# Editing a minibinder against a helix-turn-helix regulator

The target is a helix-turn-helix transcriptional regulator from the Rhizobium/Agrobacterium group, or possibly one domain of it. Its site combines strands, a helical face and neighbouring loops.

Target sequence: MTALRAARALAGLSQDELAALAGVSRQIVARIEKGETNILVEAIEKVRVALENQGVVFIDGAAGHGPAVAMSRSDR

Starting minibinder, 78 residues: SRAAKVRRVFEVLEEIYNEIRREKGLSSEPVSKKEFREIQKEVKKKAKDFIDSLFAEGEYEEIVFLFEDGAFVFPAKD

Backbone model:
Amino acid sequence: MTALRAARALAGLSQDELAALAGVSRQIVARIEKGETNILVEAIEKVRVALENQGVVFIDGAAGHGPAVAMSRSDR
Amino acid sequence: SRAAKVRRVFEVLEEIYNEIRREKGLSSEPVSKKEFREIQKEVKKKAKDFIDSLFAEGEYEEIVFLFEDGAFVFPAKD
């Protein structure tokens, strides 16, 4: 399970819904979630930003180890 | 910082996970889905205080820790 797939699940979004929010095709979302490497960084960033706008927090591990993904509490 | 605490909890989870794998003779990768679920229950029990402390800070309502063999979802509902 990739971090973006986990993030989408936390946000309760289908691939179609995420694609619409991010302004990309559903195929782009699916390809990113499969871990394909030939995807424009701008498209990946749009998807990540869309998830962050839904309250998702990406927590990268030190030196890339063991990422975590969290859902922010709605009120601080 | 908040991200640093989550990373520290991840390190604790990883250490406990690997300890239990060694105890069960499962240090070869990967483990089966059934084996992962069994280990997951033990990890959740041993890590409870660390997880409770993390959520007591109030920053997050749900966290997924991504391991190669599977994921740990907190709070534990699954």

Structures here are computed, and each verdict on binding comes from scoring a predicted interface, not from measurement.

Binder residues 61–66 form a strand that pairs with the target's backbone from P67 to M71, while the binder's first helix lies against target I59, G66 and P67. Each candidate edits the running best, initially this design.

## E62M + F65L + L66V

What happens when the binder's pairing strand takes E62M + F65L + L66V? Predicted affinity falls sharply. The original side chains rest on target L10, A68 and the M1/A3/P67 patch, respectively. The candidate yields no reliable complex, so no single edit can be blamed.

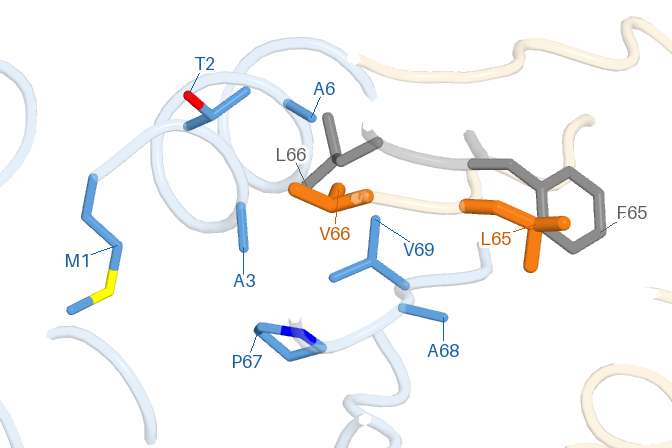
L66V and F65L (old side chains gray, new orange) are shown with target residues in blue, including A3, P67 and A68. These views use one predicted model apiece and draw its polar contacts as dashes; the text counts only contacts that most of the models share.

## R7K + G58K + L66K

How do three lysines, R7K + G58K + L66K, fare? They are predicted to impair binding severely. Binder R7 and G58 originally hydrogen-bond to target D60 and R73, and L66 occupies a nonpolar patch. Charge there could be costly, but the candidate's placement is too uncertain to tell.

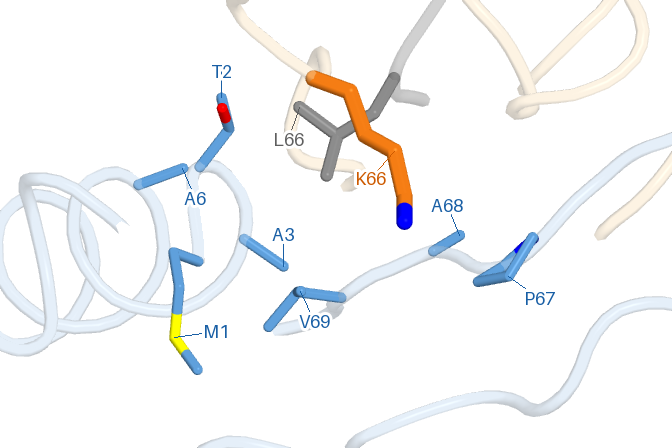
L66K appears beside target M1, A3 and P67.

## F10I + G58Y + L66V

And the uncharged set F10I + G58Y + L66V? It underperforms badly in silico, with no dependable pose. The edits remove a ring lying on target G66 and P67, replace a flexible loop glycine and shorten binder L66. Any of these could matter.

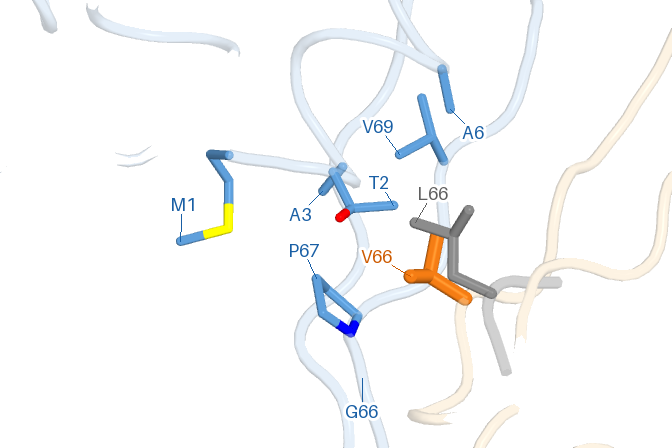
L66V is drawn with target M1, A3, G66 and P67.

## V43I

Does V43I, in the binder's second helix, matter? It is predicted to diminish binding. Neither side chain steadily touches the target, so the effect seems indirect. Binder R7 and E59 lose hydrogen bonds to target D60 and R73, which new first-helix packing apparently fails to offset.

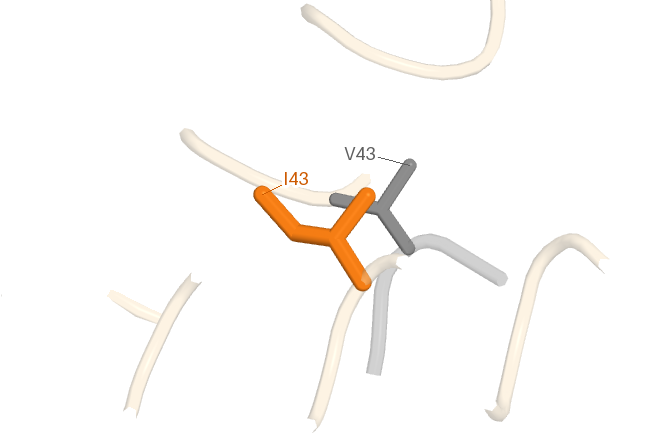
V43I is shown with no target residue near enough to draw.

## A47H

What about A47H, a turn further along? The candidate is inferior by the score. Neither residue makes lasting contact with the target, so the contacts leave this unexplained.

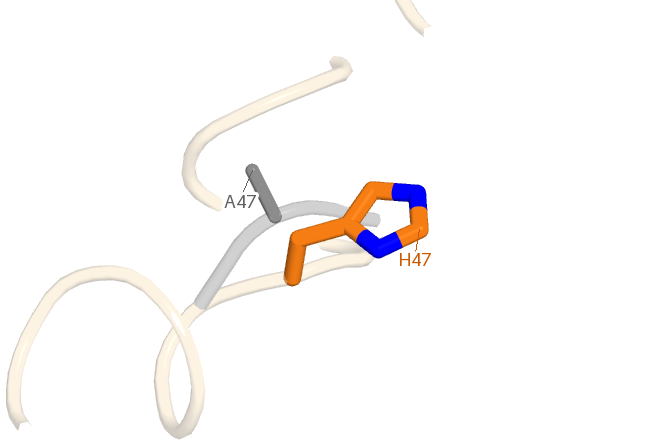
A47H appears without any nearby target residue.

## E61Y

What does E61Y do at the start of the strand? Predicted affinity falls steeply. The glutamate lies against target M71 and pairs with its backbone. A bulky ring may disturb that arrangement, though there is no trustworthy pose to check.

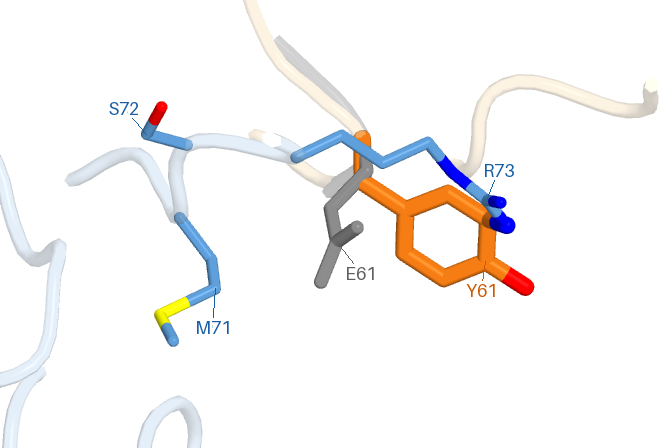
E61Y is shown by target M71, S72 and R73.

## E61R

What if E61R reverses the charge instead? Predicted binding is essentially unchanged, and the edit is dropped. Arginine preserves the pairing and packing with target M71 and also touches target R73. Flexibility may count for more here than charge.

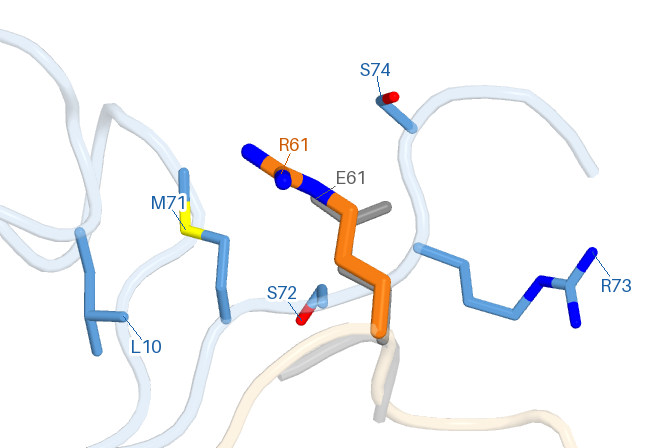
E61R is drawn with target L10, M71 and R73.

## A3E

How does A3E play out in the binder's first helix? It underperforms in silico. Alanine only grazes target I59, whereas glutamate leans on target H65. Other packing appears too, but binder R7 and E59 lose their hydrogen bonds to target D60 and R73, as with V43I, which may explain the cost.

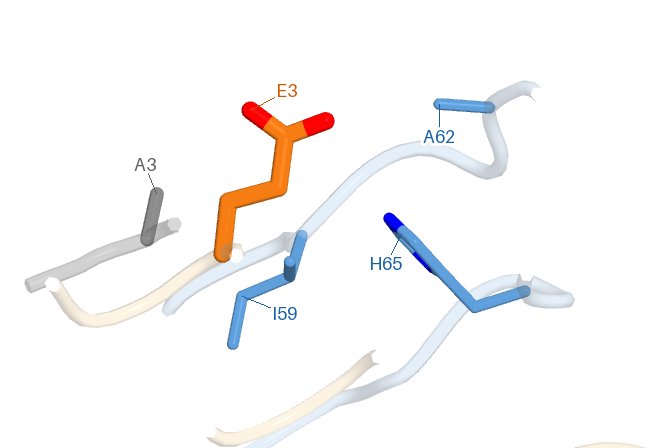
A3E appears near target I59, A62 and H65.

## E62L

What follows when E62L makes a strand position nonpolar? The edit is predicted to impair binding greatly. Glutamate touches target L10 and pairs with the backbone of target M71. Leucine looks a natural partner for another leucine, yet no credible complex emerges, and the old contacts do not say why.

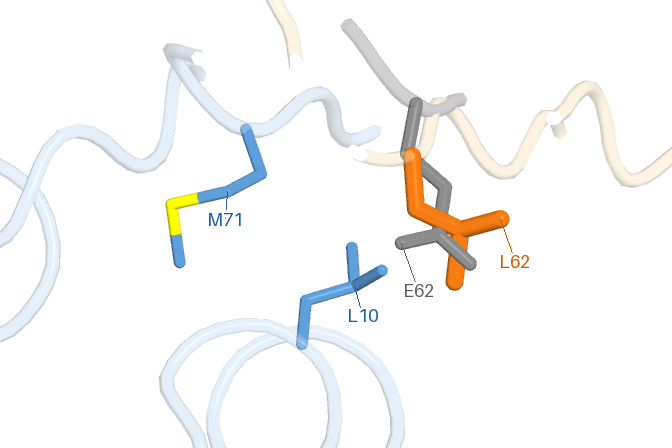
E62L is shown with target L10 and M71.

## A3K

And a positive charge on the first helix, A3K? Predicted affinity rises, making this the running best. Where alanine hardly reaches target I59, lysine lies along it and hydrogen-bonds to the backbone of target F58. Its long stem and donor tip plausibly suit this spot, since glutamate cannot donate that bond. Binder E61 also gains contact with target R73.

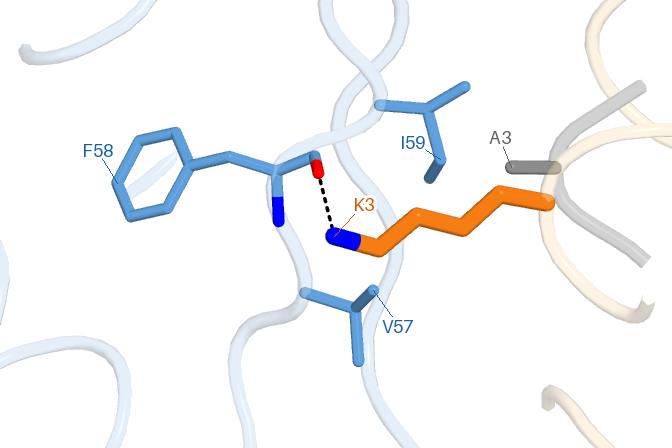
A3K is drawn beside target V57, F58 and I59.

## F65L

With K3 carried forward, what does F65L do alone? The candidate is level by the score and is set aside. Phenylalanine sits on target A68, while leucine merely brushes target P67 and A68. New contacts from binder K3 and R7 to target V57 and H65 may compensate.

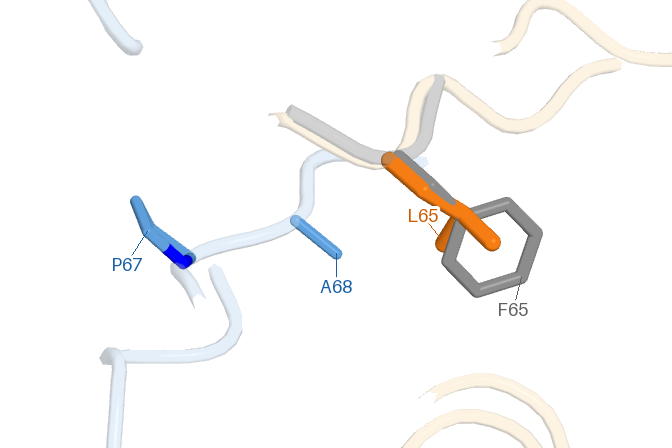
F65L appears with target P67 and A68.

## E59K

Does a charge reversal in the binder's loop, E59K, register? Predicted affinity holds about steady, and the running best stands. The hydrogen bond from this position to target R73 runs between backbones and survives the swap. Binder G58 loses its own bond to that arginine at no evident cost.

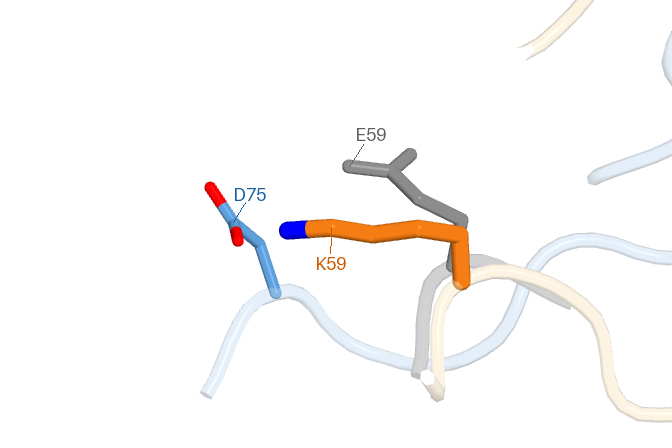
E59K is shown near target D75.

## E62R + V64A + L66I

How does the strand take E62R + V64A + L66I? The set is predicted to diminish binding. Backbone pairing persists, and binder R62 adds a hydrogen bond to target L10's backbone. However, position 64 lets go of target A6 and L10, position 66 leaves target A3, and binder K3 releases target F58 and I59. Thinner packing is a plausible cause, though no edit is isolated.

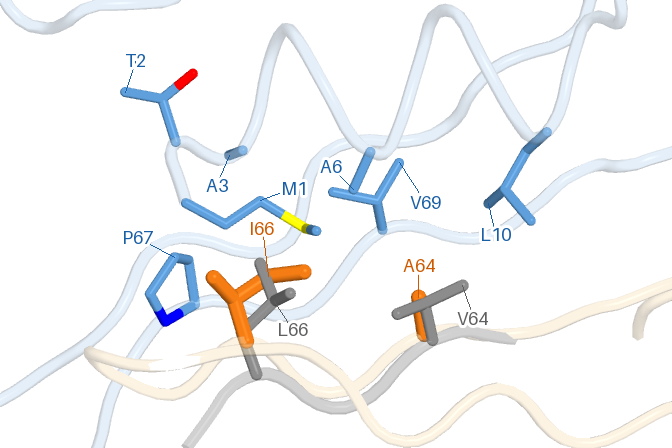
L66I and V64A are drawn with target A3, A6, L10, P67 and V69.

## A47H + E59K + E62I

What comes of A47H + E59K + E62I? The candidate outperforms in silico, and all three edits join A3K in the running best. Positions 59 and 62 keep their contacts, and H47 still has no steady partner. The pose shifts, however: binder V9 settles on target A9 and L10, binder K3 and V6 leave target I59, and binder R2 nears the like-charged target R73.

Isoleucine branches at its β-carbon and favors strands, which might explain the contrast with E62L. Still, E62I is never tested alone, so the credit belongs to the combination.

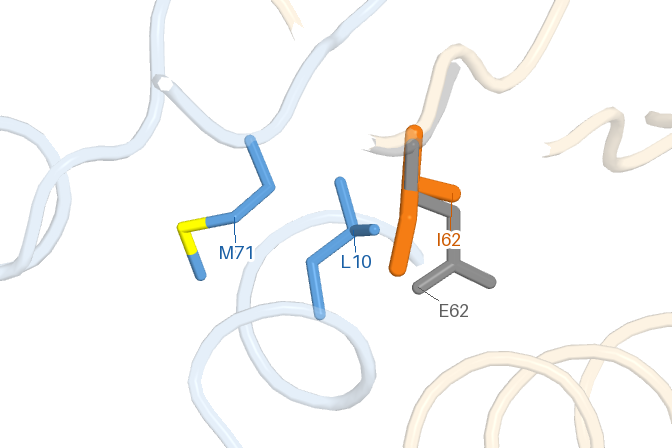
E62I appears beside target L10 and M71.

## A76V

What does A76V change near the binder's tail? Predicted affinity falls. Both side chains only skim target R73, so the added bulk finds no new partner. Meanwhile binder F65 comes off target A68, suggesting an indirect cost.

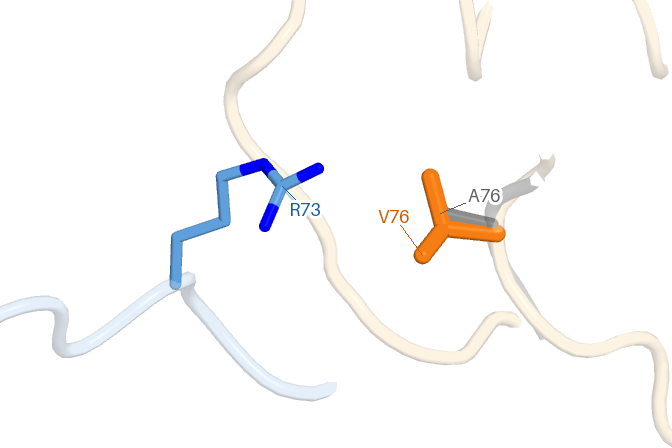
A76V is shown with target R73.

## G58V

What if the loop gains a side chain through G58V? The candidate is far inferior by the score. Glycine's faint contact with target R73 disappears and the pose moves: binder V9 leaves target A9 and L10, while binder K3 and V6 return to target I59. The loop may need backbone angles that valine adopts poorly.

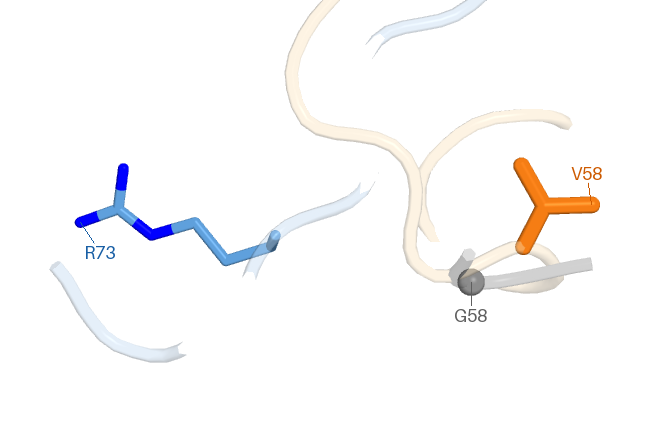
G58V is drawn near target R73.

## E15Q + K59Q + K77R

How do the polar swaps E15Q + K59Q + K77R fare? They are predicted to diminish binding markedly. Binder E15's salt bridge with target R5 becomes an ordinary hydrogen bond. Binder Q59 retains its backbone bond to target R73, which binder R77 scarcely reaches. The lost charge pair is the likeliest cause, but the edits are not separated.

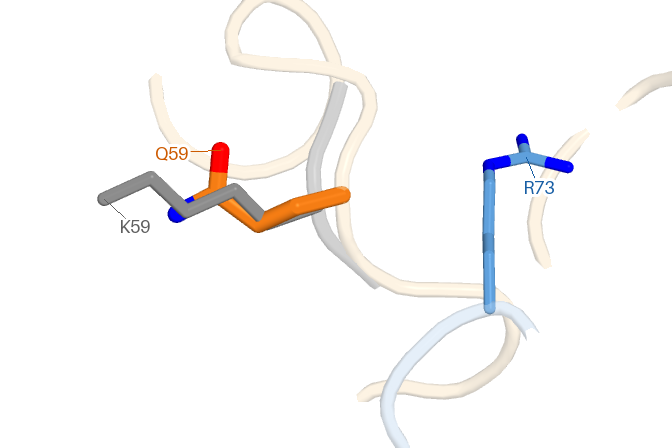
K59Q appears with target R73.

## I62Y

What does an aromatic ring bring through I62Y? It underperforms heavily in silico. Isoleucine rests on target L10, whereas tyrosine lies on target M71, and binder E61 loses its packing there. Backbone pairing remains, so the damage probably comes from rearranged side chains.

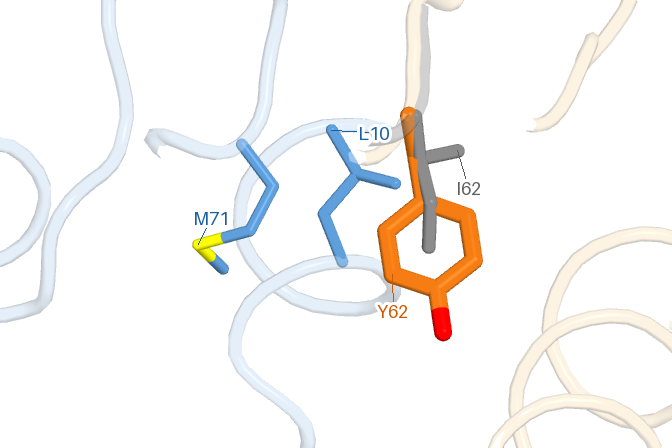
I62Y is shown alongside target L10 and M71.

## F65L

How does F65L behave now that H47, K59 and I62 are present? It is predicted to boost binding and is kept. Leucine again trades packing on target A68 for glancing contacts, but this time binder L54 meets target I59. The smaller side chain may let the second helix settle closer in the shifted pose, which would explain why the same edit is neutral earlier.

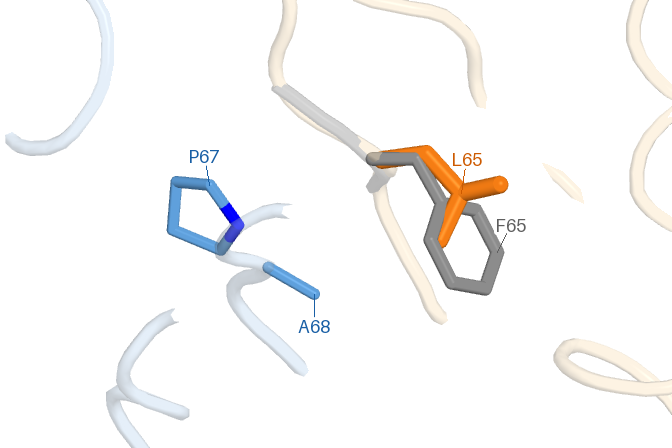
F65L is drawn beside target P67 and A68.

## The overall best

The best design carries A3K + A47H + E59K + E62I + F65L. It is far superior to the start by the score, and its interface is predicted with confidence.

Final sequence: SRKAKVRRVFEVLEEIYNEIRREKGLSSEPVSKKEFREIQKEVKKKHKDFIDSLFAEGKYEIIVLLFEDGAFVFPAKD

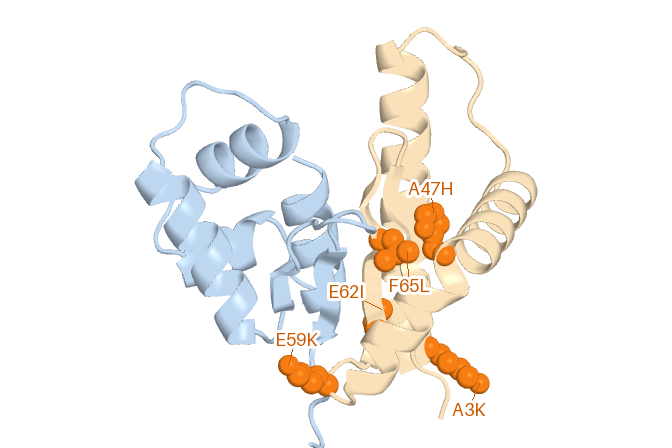
The final complex shows the target in pale blue and the binder in pale orange, with side chains that differ from the start as orange spheres.

## What this target wants

The predictions favor a binder strand whose residues 61, 62, 64 and 66 pair with the backbone of target M71, V69 and P67. Nonpolar side chains support it: β-branched I62 and V64 on target L10, I63 on target A70, and L66 on target A3, P67 and A68. Position 61 accepts a flexible side chain of either charge, and leucine suits 65 in the final setting.

Around the strand, the favored model sets binder V9 and V12 on target A9, binder F50 on target H65, and binder L54 and Y60 on target I59. Acids meet the arginines, with binder E15 and E19 at target R5 and binder D78 at target R73. Many of these positions are never edited, so their roles rest on the modelled structure alone.

The predictions disfavor tyrosine at 61 or 62, leucine at 62 and valine in place of G58. Less certainly, since these edits come only in groups, they argue against neutralizing binder E15, shrinking V64 or replacing L66.